The starting design was a 120-residue nanobody (VHH) against an ArsR family transcriptional regulator from Halobacteria. All structures and binding effects described here were computed, and none was measured.

Target (possibly one domain of the protein): MSVTRRDVLEELERQSDASTGKRTSVESLADALAADERTVREQLDGLESCALADIDANGRVRITVTGEELLALDLDEMIVVDAEVTDRG

Starting nanobody: QVQLQESGGGLVQAGGSLRLSCAASGSIFNIIFMGWYRQAPGKEREFVAGISRLGGTDYADSVKGRFTISRDNDTVYLQMNSLKPEDTAVYYCAALKIIRLRYNDLYMYWGQGTQVTVSS

Modelled complex:
């Protein structure tokens, strides 16, 4: 059961909404992904550390506006790499 | 290779206002989020407010209606109104950058922090 950051973010988008603030639970995400809750929670913590997910004090989670914008780009074709930019620092 | 320069912290009485600024410089081409986090003594760092590349905003529930994030070019501002003693913390500017590639390689850059102290 290999659950990626992308898998979790995509499912989070299906179950939550940044503009309305609708949240979901780790249990609901894990059920939809057919994944262990511990694994989903680890991926959510990673997403939160990158401002792509928001976890409230009750442990309920939603996608952020940044997360929605990132998914609107094609993640498999996300080529925001500019060799000139990386060389220039 | 993003440098974040915070300013605007200080001491203020409860009910007062402060405005924090964070200027980004360096390799800022692929920044997709800038925002503010805070850390009070003995507590974990927590999200306060953020603004996305396209201008969308997010706020922690504890600051909604009191704090406003905005952006002017590469500088992000946090207007903090109706301040409470529980807002006392070191406030850190953060920027999320897409560094490279098709593999979703993201990196969060942090400022050194600015102290906000709200006295009663």
């Amino acid at each position: 059961m290999s659950v990626t950051r992308r898998d979790v973010l995509e499912e989070l988008e299906r179950q939550s909404d940044a503009s309305t603030g609708k949240r979901t639970s780790v249990e609901s995400l894990a059920d939809a992904l057919a994944a262990d809750e511990r694994t989903v929670r680890e991926q959510l913590d990673g997403l939160e550390s990158c401002a792509l997910a928001d976890i409230d004090a009750n442990g309920r989670v939603r996608i952020t506006v940044t997360g929605e914008e990132l998914l609107a780009l094609d993640l498999d074709e996300m080529i925001v790499v500019d060799a000139e930019v990386t060389d220039r620092g | 290779q993003v440098q974040l320069q915070e300013s605007g912290g200080g001491l203020v009485q409860a009910g007062g206002s402060l405005r924090l600024s964070c200027a980004a410089s360096g390799s800022i081409f692929n920044i997709i989020f800038m925002g503010w986090y805070r850390q009070a003594p003995g507590k974990e760092r927590e999200f306060v407010a953020g603004i996305s590349r396209l201008g969308g905003t997010d706020y922690a529930d504890s600051v909604k209606g009191r704090f406003t994030i905005s952006r002017d070019n590469d500088t992000v501002y946090l207007q903090m109104n109706s301040l409470k003693p529980e807002d006392t913390a070191v406030y850190y500017c953060a920027a999320l950058k897409i560094i490279r590639l098709r593999y979703n390689d993201l990196y969060m850059y942090w400022g050194q922090g600015t102290q906000v102290t709200v006295s009663s």

Numbering runs sequentially along each chain, not by an antibody scheme. CDR2 supplied the polar contacts: S52 and the backbone of L54 hydrogen-bonded to target E69, while D58 formed a salt bridge with target R62 and lay against T64 and V65. In CDR1, N30 rested on target V80, I32 on T66, and F33 on A51 and T66. In CDR3, L96 and M108 covered target C50, and I98 met M78.

## Mutant 1: G56->R/T57->I/L106->V/M108->D

Predicted binding with G56->R/T57->I/L106->V/M108->D worsened sharply, and no reliable pose emerged. G56 and T57 had only grazed target V65, and L106 the patch around target C50. M108->D put a charge where methionine had covered that cysteine, a plausible cost, though no mutation could be singled out.

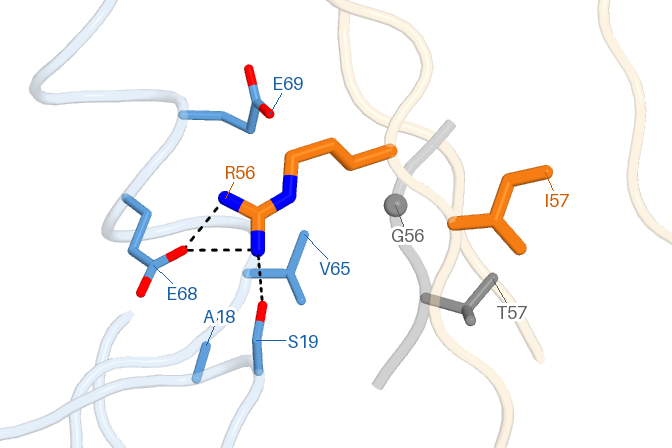
G56->R/T57->I near target V65, E68 and E69, with old side chains gray, new ones orange and target residues blue. Each close-up shows one of several predicted models, with close polar atoms joined by dashes; the text goes by what most predictions agree on, which may be fewer bonds.

## Mutant 2: L96->F

L96->F produced much weaker predicted binding. The CDR3 leucine had sat against target C50, and with phenylalanine the nanobody could not be placed with confidence. Both side chains are hydrophobic, so the larger, rigid ring probably did not fit.

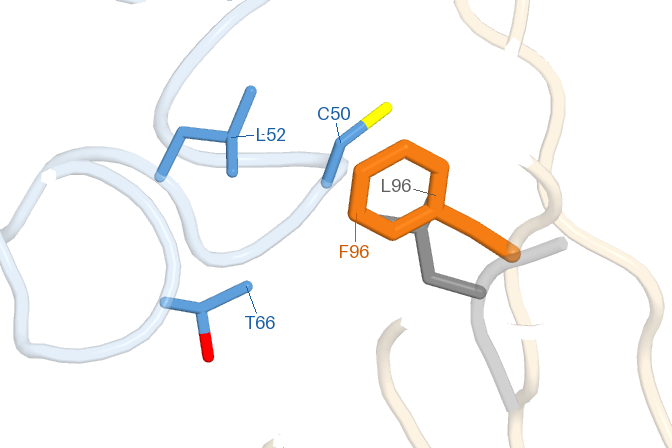
L96->F beside target C50, L52 and T66.

## Mutant 3: I98->F/R100->W

The modelled affinity of I98->F/R100->W was lower than that of the running best. The pose shifted, and CDR3 position 98 traded target M78 for L75. R100 had made no lasting contact, and tryptophan only brushed target V80, so the added aromatic bulk apparently found little to cover.

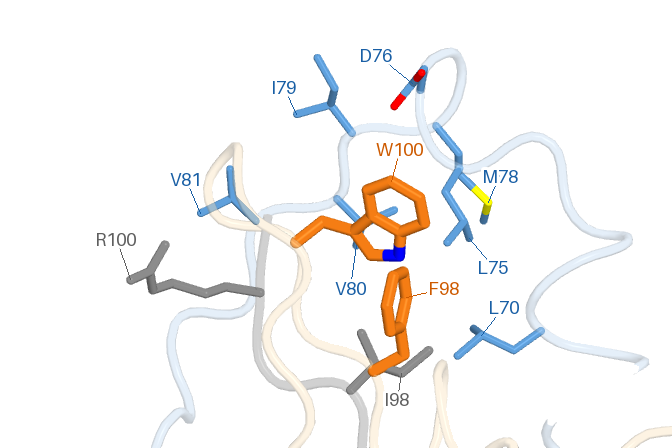
I98->F/R100->W near target L75, M78 and V80.

## Mutant 4: N30->I/R100->L

Swapping in N30->I/R100->L gave a weaker predicted binder. Position 30 lost its contact with target V80, and position 100 still made no steady one. As the pose moved, binder D58 also stopped packing against target T64 and V65, which may explain part of the drop.

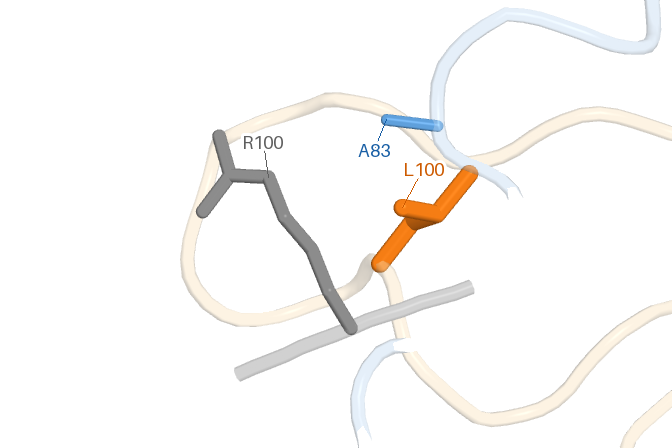
R100->L and target A83, with the old binder laid onto the new pose.

## Mutant 5: R53->H/L54->Y/G56->Q/L96->F

Computed binding with R53->H/L54->Y/G56->Q/L96->F fell steeply, leaving no trustworthy pose. The three CDR2 positions had all bordered target E69, with L54 bonded to it. Since L96->F had done similar damage alone, little could be learned about them.

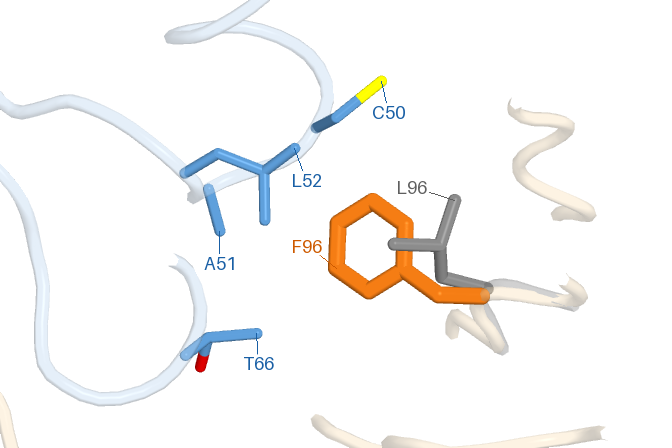
L96->F among target C50, A51, L52 and T66.

## Mutant 6: D58->E

D58->E produced tighter predicted binding and became the running best. Glutamate kept the salt bridge to target R62, the packing against T64 and V65, and the hydrogen bond to the V65 backbone. The pose shifted, and binder L101 reached target I79. The extra methylene may have let the nanobody settle differently without giving up its charge pair.

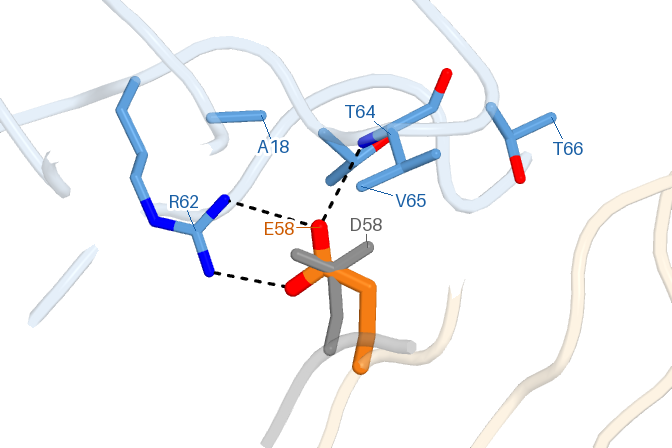
D58->E beside target R62, T64 and V65.

## Mutant 7: S52->D/L106->F

The predicted affinity of S52->D/L106->F was far below that of the running best, and its placement was uncertain. S52 had hydrogen-bonded to target E69, which would tend to repel an aspartate. Phenylalanine also added bulk where L106 had skimmed target C50, L52 and L70. Either could have been responsible.

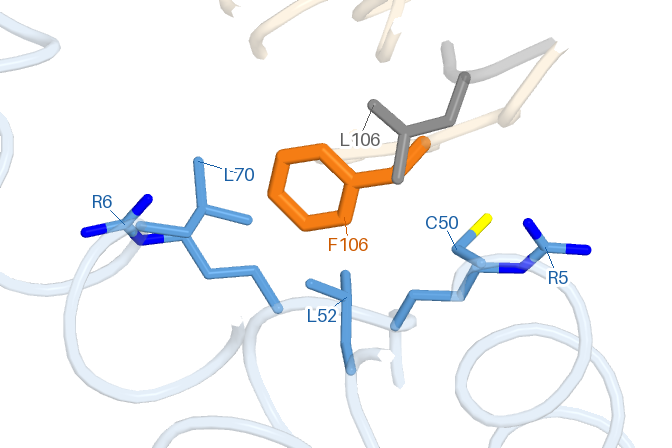
L106->F near target C50, L52 and L70.

## Mutant 8: Y109->H

With Y109->H swapped in, the nanobody ended up a weaker binder in the model. Neither residue held a steady target contact at this CDR3 position. In the shifted pose, binder S52 gained packing with target T66 and binder K97 a salt bridge to target D82, while binder L101 left target I79. These changes did not clearly explain the loss.

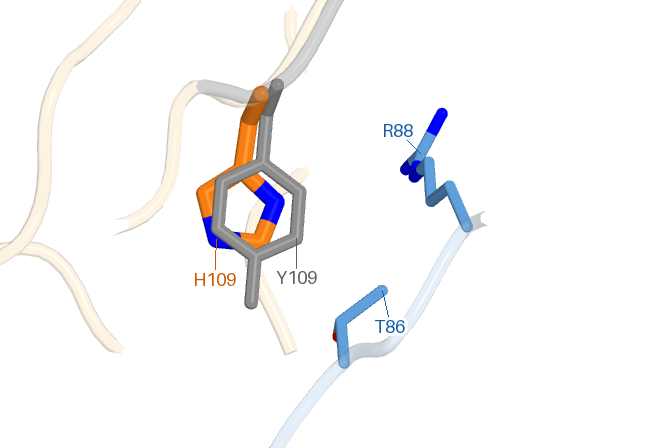
Y109->H with target T86 and R88.

## Mutant 9: G56->R/L101->G

Predicted binding with G56->R/L101->G improved, and both mutations joined D58->E in the running best. Where glycine had offered almost nothing, R56 lay across target V65 and formed a salt bridge with E68, a natural match for this acidic helix. The pose shifted, and the backbone of binder R53 bonded to target E69.

Position 101 gave up its packing against target L75 and I79, although glycine may have freed CDR3 to bend. The two effects were not separated, but G56->R was evidently tolerable here, despite its presence in mutant 1.

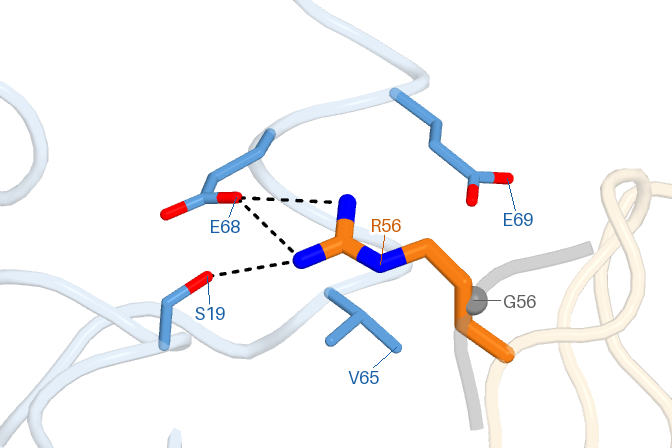
G56->R beside target V65, E68 and E69.

## Mutant 10: S52->F/E58->D

S52->F/E58->D produced far weaker computed binding, without a dependable pose. Phenylalanine removed the hydroxyl suited to target E69 and probably crowded the site. Returning to aspartate opposite target R62 undid an earlier gain, but D58 had supported a pose before, which made position 52 the likelier culprit.

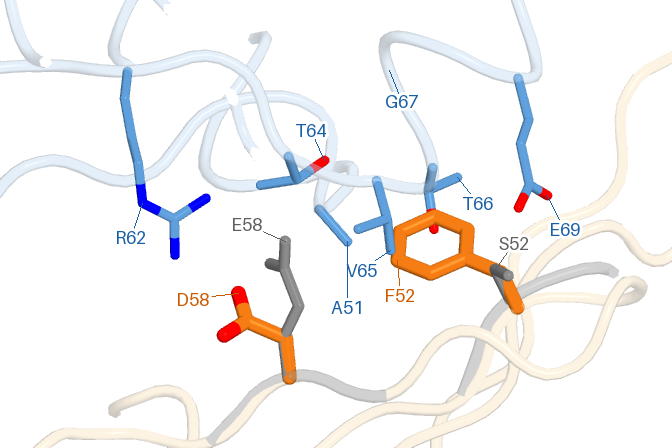
S52->F/E58->D near target R62, V65 and E69, with the mutant laid onto the earlier pose.

## Mutant 11: I32->F/S52->R

Compared with the running best, I32->F/S52->R had much lower predicted affinity and no credible docking position. I32 had rested on target T66. Arginine at 52 might have complemented target E69 in charge, but both replacements were larger and may have lacked room against the helix.

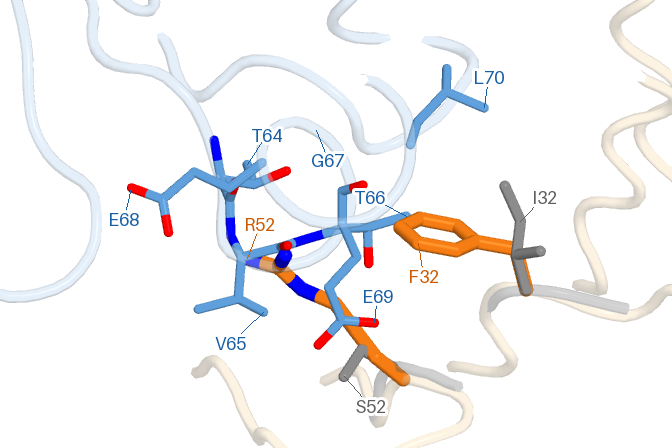
I32->F/S52->R near target T66 and E69, with the mutant laid onto the earlier pose.

## Mutant 12: I32->S/R53->L/R56->I/L96->Y

Swapping in I32->S/R53->L/R56->I/L96->Y left a far weaker predicted binder, with its pose unresolved. The mutations trimmed the side chain against target T66, removed both arginines near target E68 and E69, and put a ring beside target C50. The result fitted the earlier trouble with aromatics at 96, without isolating it.

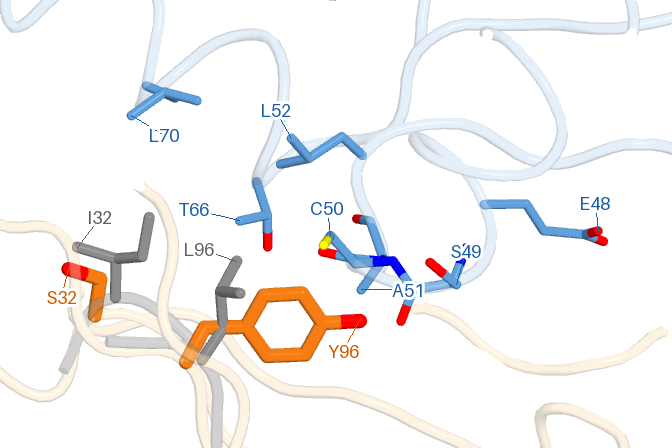
I32->S/L96->Y near target C50, L52 and T66, with the mutant laid onto the earlier pose.

## Mutant 13: F33->Y/L54->Y/R56->P/R100->L

Modelled binding with F33->Y/L54->Y/R56->P/R100->L worsened greatly. Y33 kept the contacts with target A51 and T66, position 100 lost only a glancing touch on target L75, and binder L106 gained target V81.

The main losses were in CDR2. P56 and Y54 still lay against target V65 and E69 respectively, but the salt bridge to E68 disappeared, as did the backbone hydrogen bonds from binder positions 53 and 54 to E69. Packing alone seemed a poor substitute for these polar contacts.

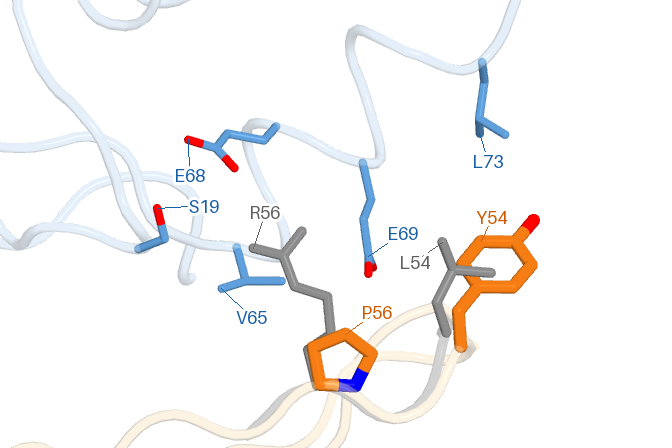
L54->Y/R56->P beside target V65, E68 and E69.

## Mutant 14: F29->S/N104->Y

F29->S/N104->Y produced essentially unaltered predicted binding and was not carried forward. CDR1 position 29 had no steady contact either way. Y104 kept the asparagine's contact with target L75, added E77, and paired its backbone with those of target E77 and I79. Why this brought no net gain was unclear.

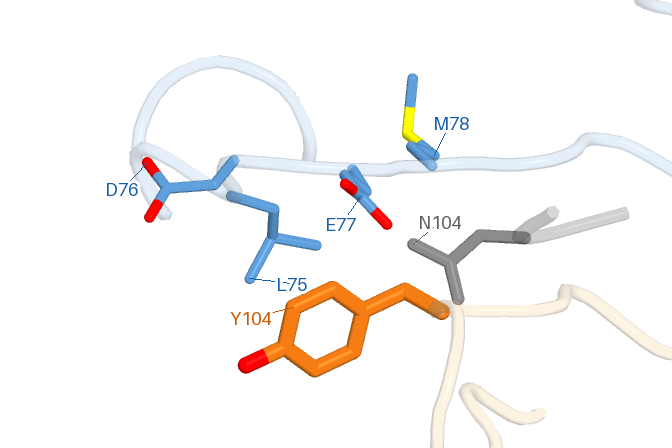
N104->Y beside target L75, D76 and E77.

## Mutant 15: L106->V/Y107->R/M108->L/Y109->H

The computed affinity of L106->V/Y107->R/M108->L/Y109->H was higher than that of the running best, which it replaced. V106 kept target L70, added M78 and V80, and formed backbone hydrogen bonds with I79 and V81. L108 kept target C50, added A83, and paired its backbone with E84. Positions 107 and 109 had lacked steady contacts. Now R107 lay on target V81 and bonded to the D82 backbone, while H109 met E84.

Elsewhere, binder I32 reached target L70, binder L96 reached target L52, and binder N104 bonded to the target D76 backbone. The pattern suggested that CDR3 had aligned as a strand beside the target's own, which valine's preference for strands could have helped. Credit belonged to the set, especially as Y109->H alone had hurt an earlier design.

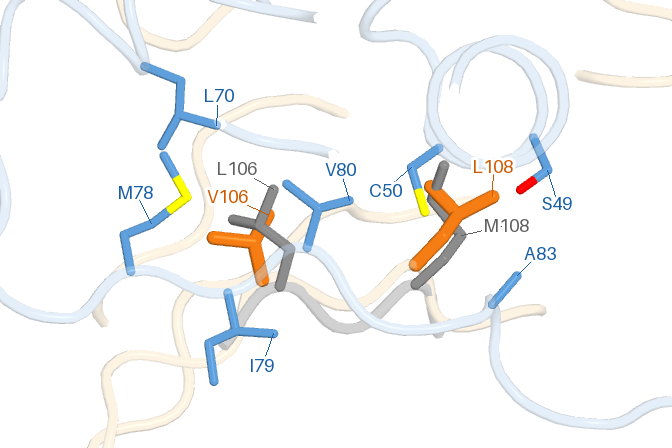
L106->V/M108->L near target C50, L70, M78 and V80, with the old binder laid onto the new pose.

## Mutant 16: N104->Q/R107->Y

With N104->Q/R107->Y swapped in, the nanobody was predicted to be a weaker binder. Q104 kept the backbone pairing with target E77 and I79 and touched L75 and M78, but lost the bond to D76. Y107 spread over target V81, E84 and T86 but lost the bond to D82. Binder L108 and H109 also let go of target A83 and E84, suggesting that the end of the paired stretch had loosened.

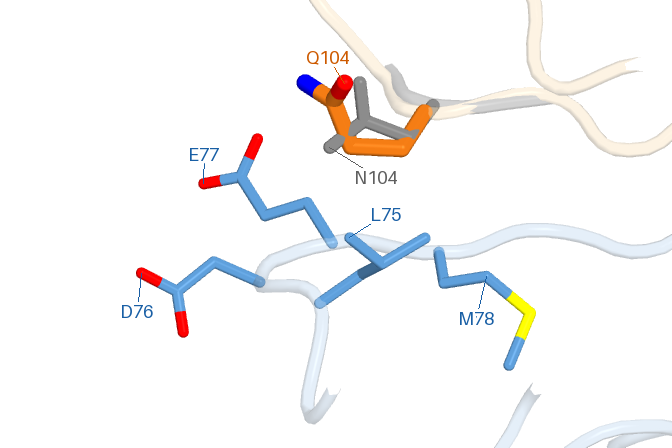
N104->Q beside target L75, D76, E77 and M78.

## Mutant 17: D105->R

Predicted binding with D105->R worsened. Aspartate had rested on target V81, whereas arginine lay against D82 without forming a salt bridge. Binder L108 lost its backbone bond to target E84, and framework W110 lost target T86. The opposite charge apparently did not make up for disturbing that stretch.

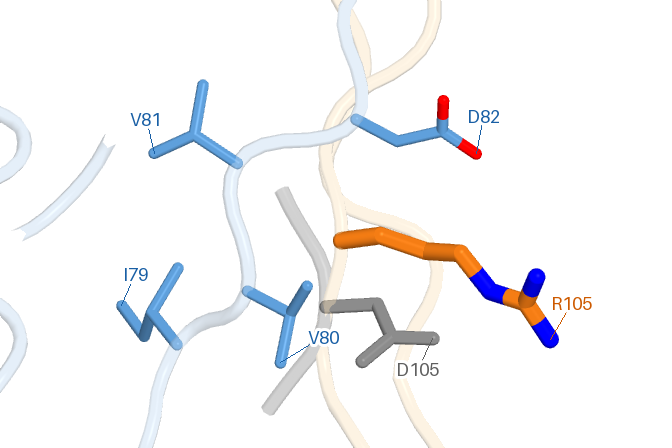
D105->R beside target V81 and D82.

## The best design and what the target wanted

Mutant 15 was the best overall, with a confidently modelled interface and far better predicted binding than the start. It carried G56->R/D58->E/L101->G/L106->V/Y107->R/M108->L/Y109->H.

Final sequence: QVQLQESGGGLVQAGGSLRLSCAASGSIFNIIFMGWYRQAPGKEREFVAGISRLGRTEYADSVKGRFTISRDNDTVYLQMNSLKPEDTAVYYCAALKIIRGRYNDVRLHWGQGTQVTVSS

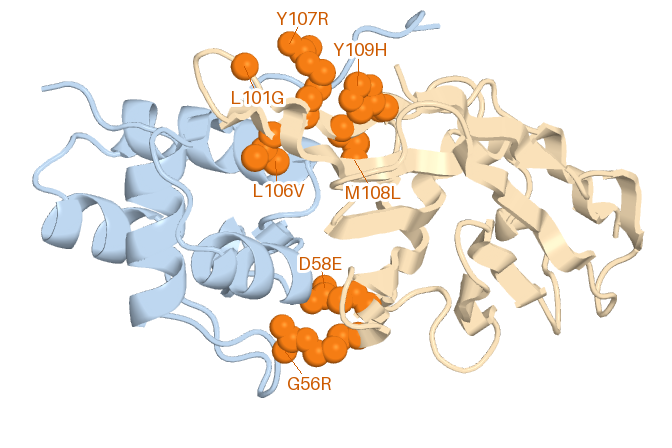
The final complex, with the target pale blue, the binder pale orange and side chains changed from the start as orange spheres.

The predictions favored a polar grip by CDR2: a small hydrogen-bonding serine at 52 and the L54 backbone for target E69, arginine at 56 for target E68 and E69, and glutamate over aspartate at 58 for target R62. Nearby, binder I32 and F33 covered target T66, and modest aliphatic side chains at 96, 106 and 108 suited the hydrophobic surface of target C50, L52, L70, M78 and V80.

They also favored backbone pairing of binder positions 104 to 110 along target E77 to E84, with N104 and R107 adding bonds to the target backbone and D105 preferred to arginine. The clearest thing to avoid was an aromatic ring at 96. Replacing S52, stripping the charge from 56 and adding hydrophobic residues at 100 also fared badly, though only in combinations. On the final design, new side-chain contacts did not pay when the backbone pairing with target E84 was lost.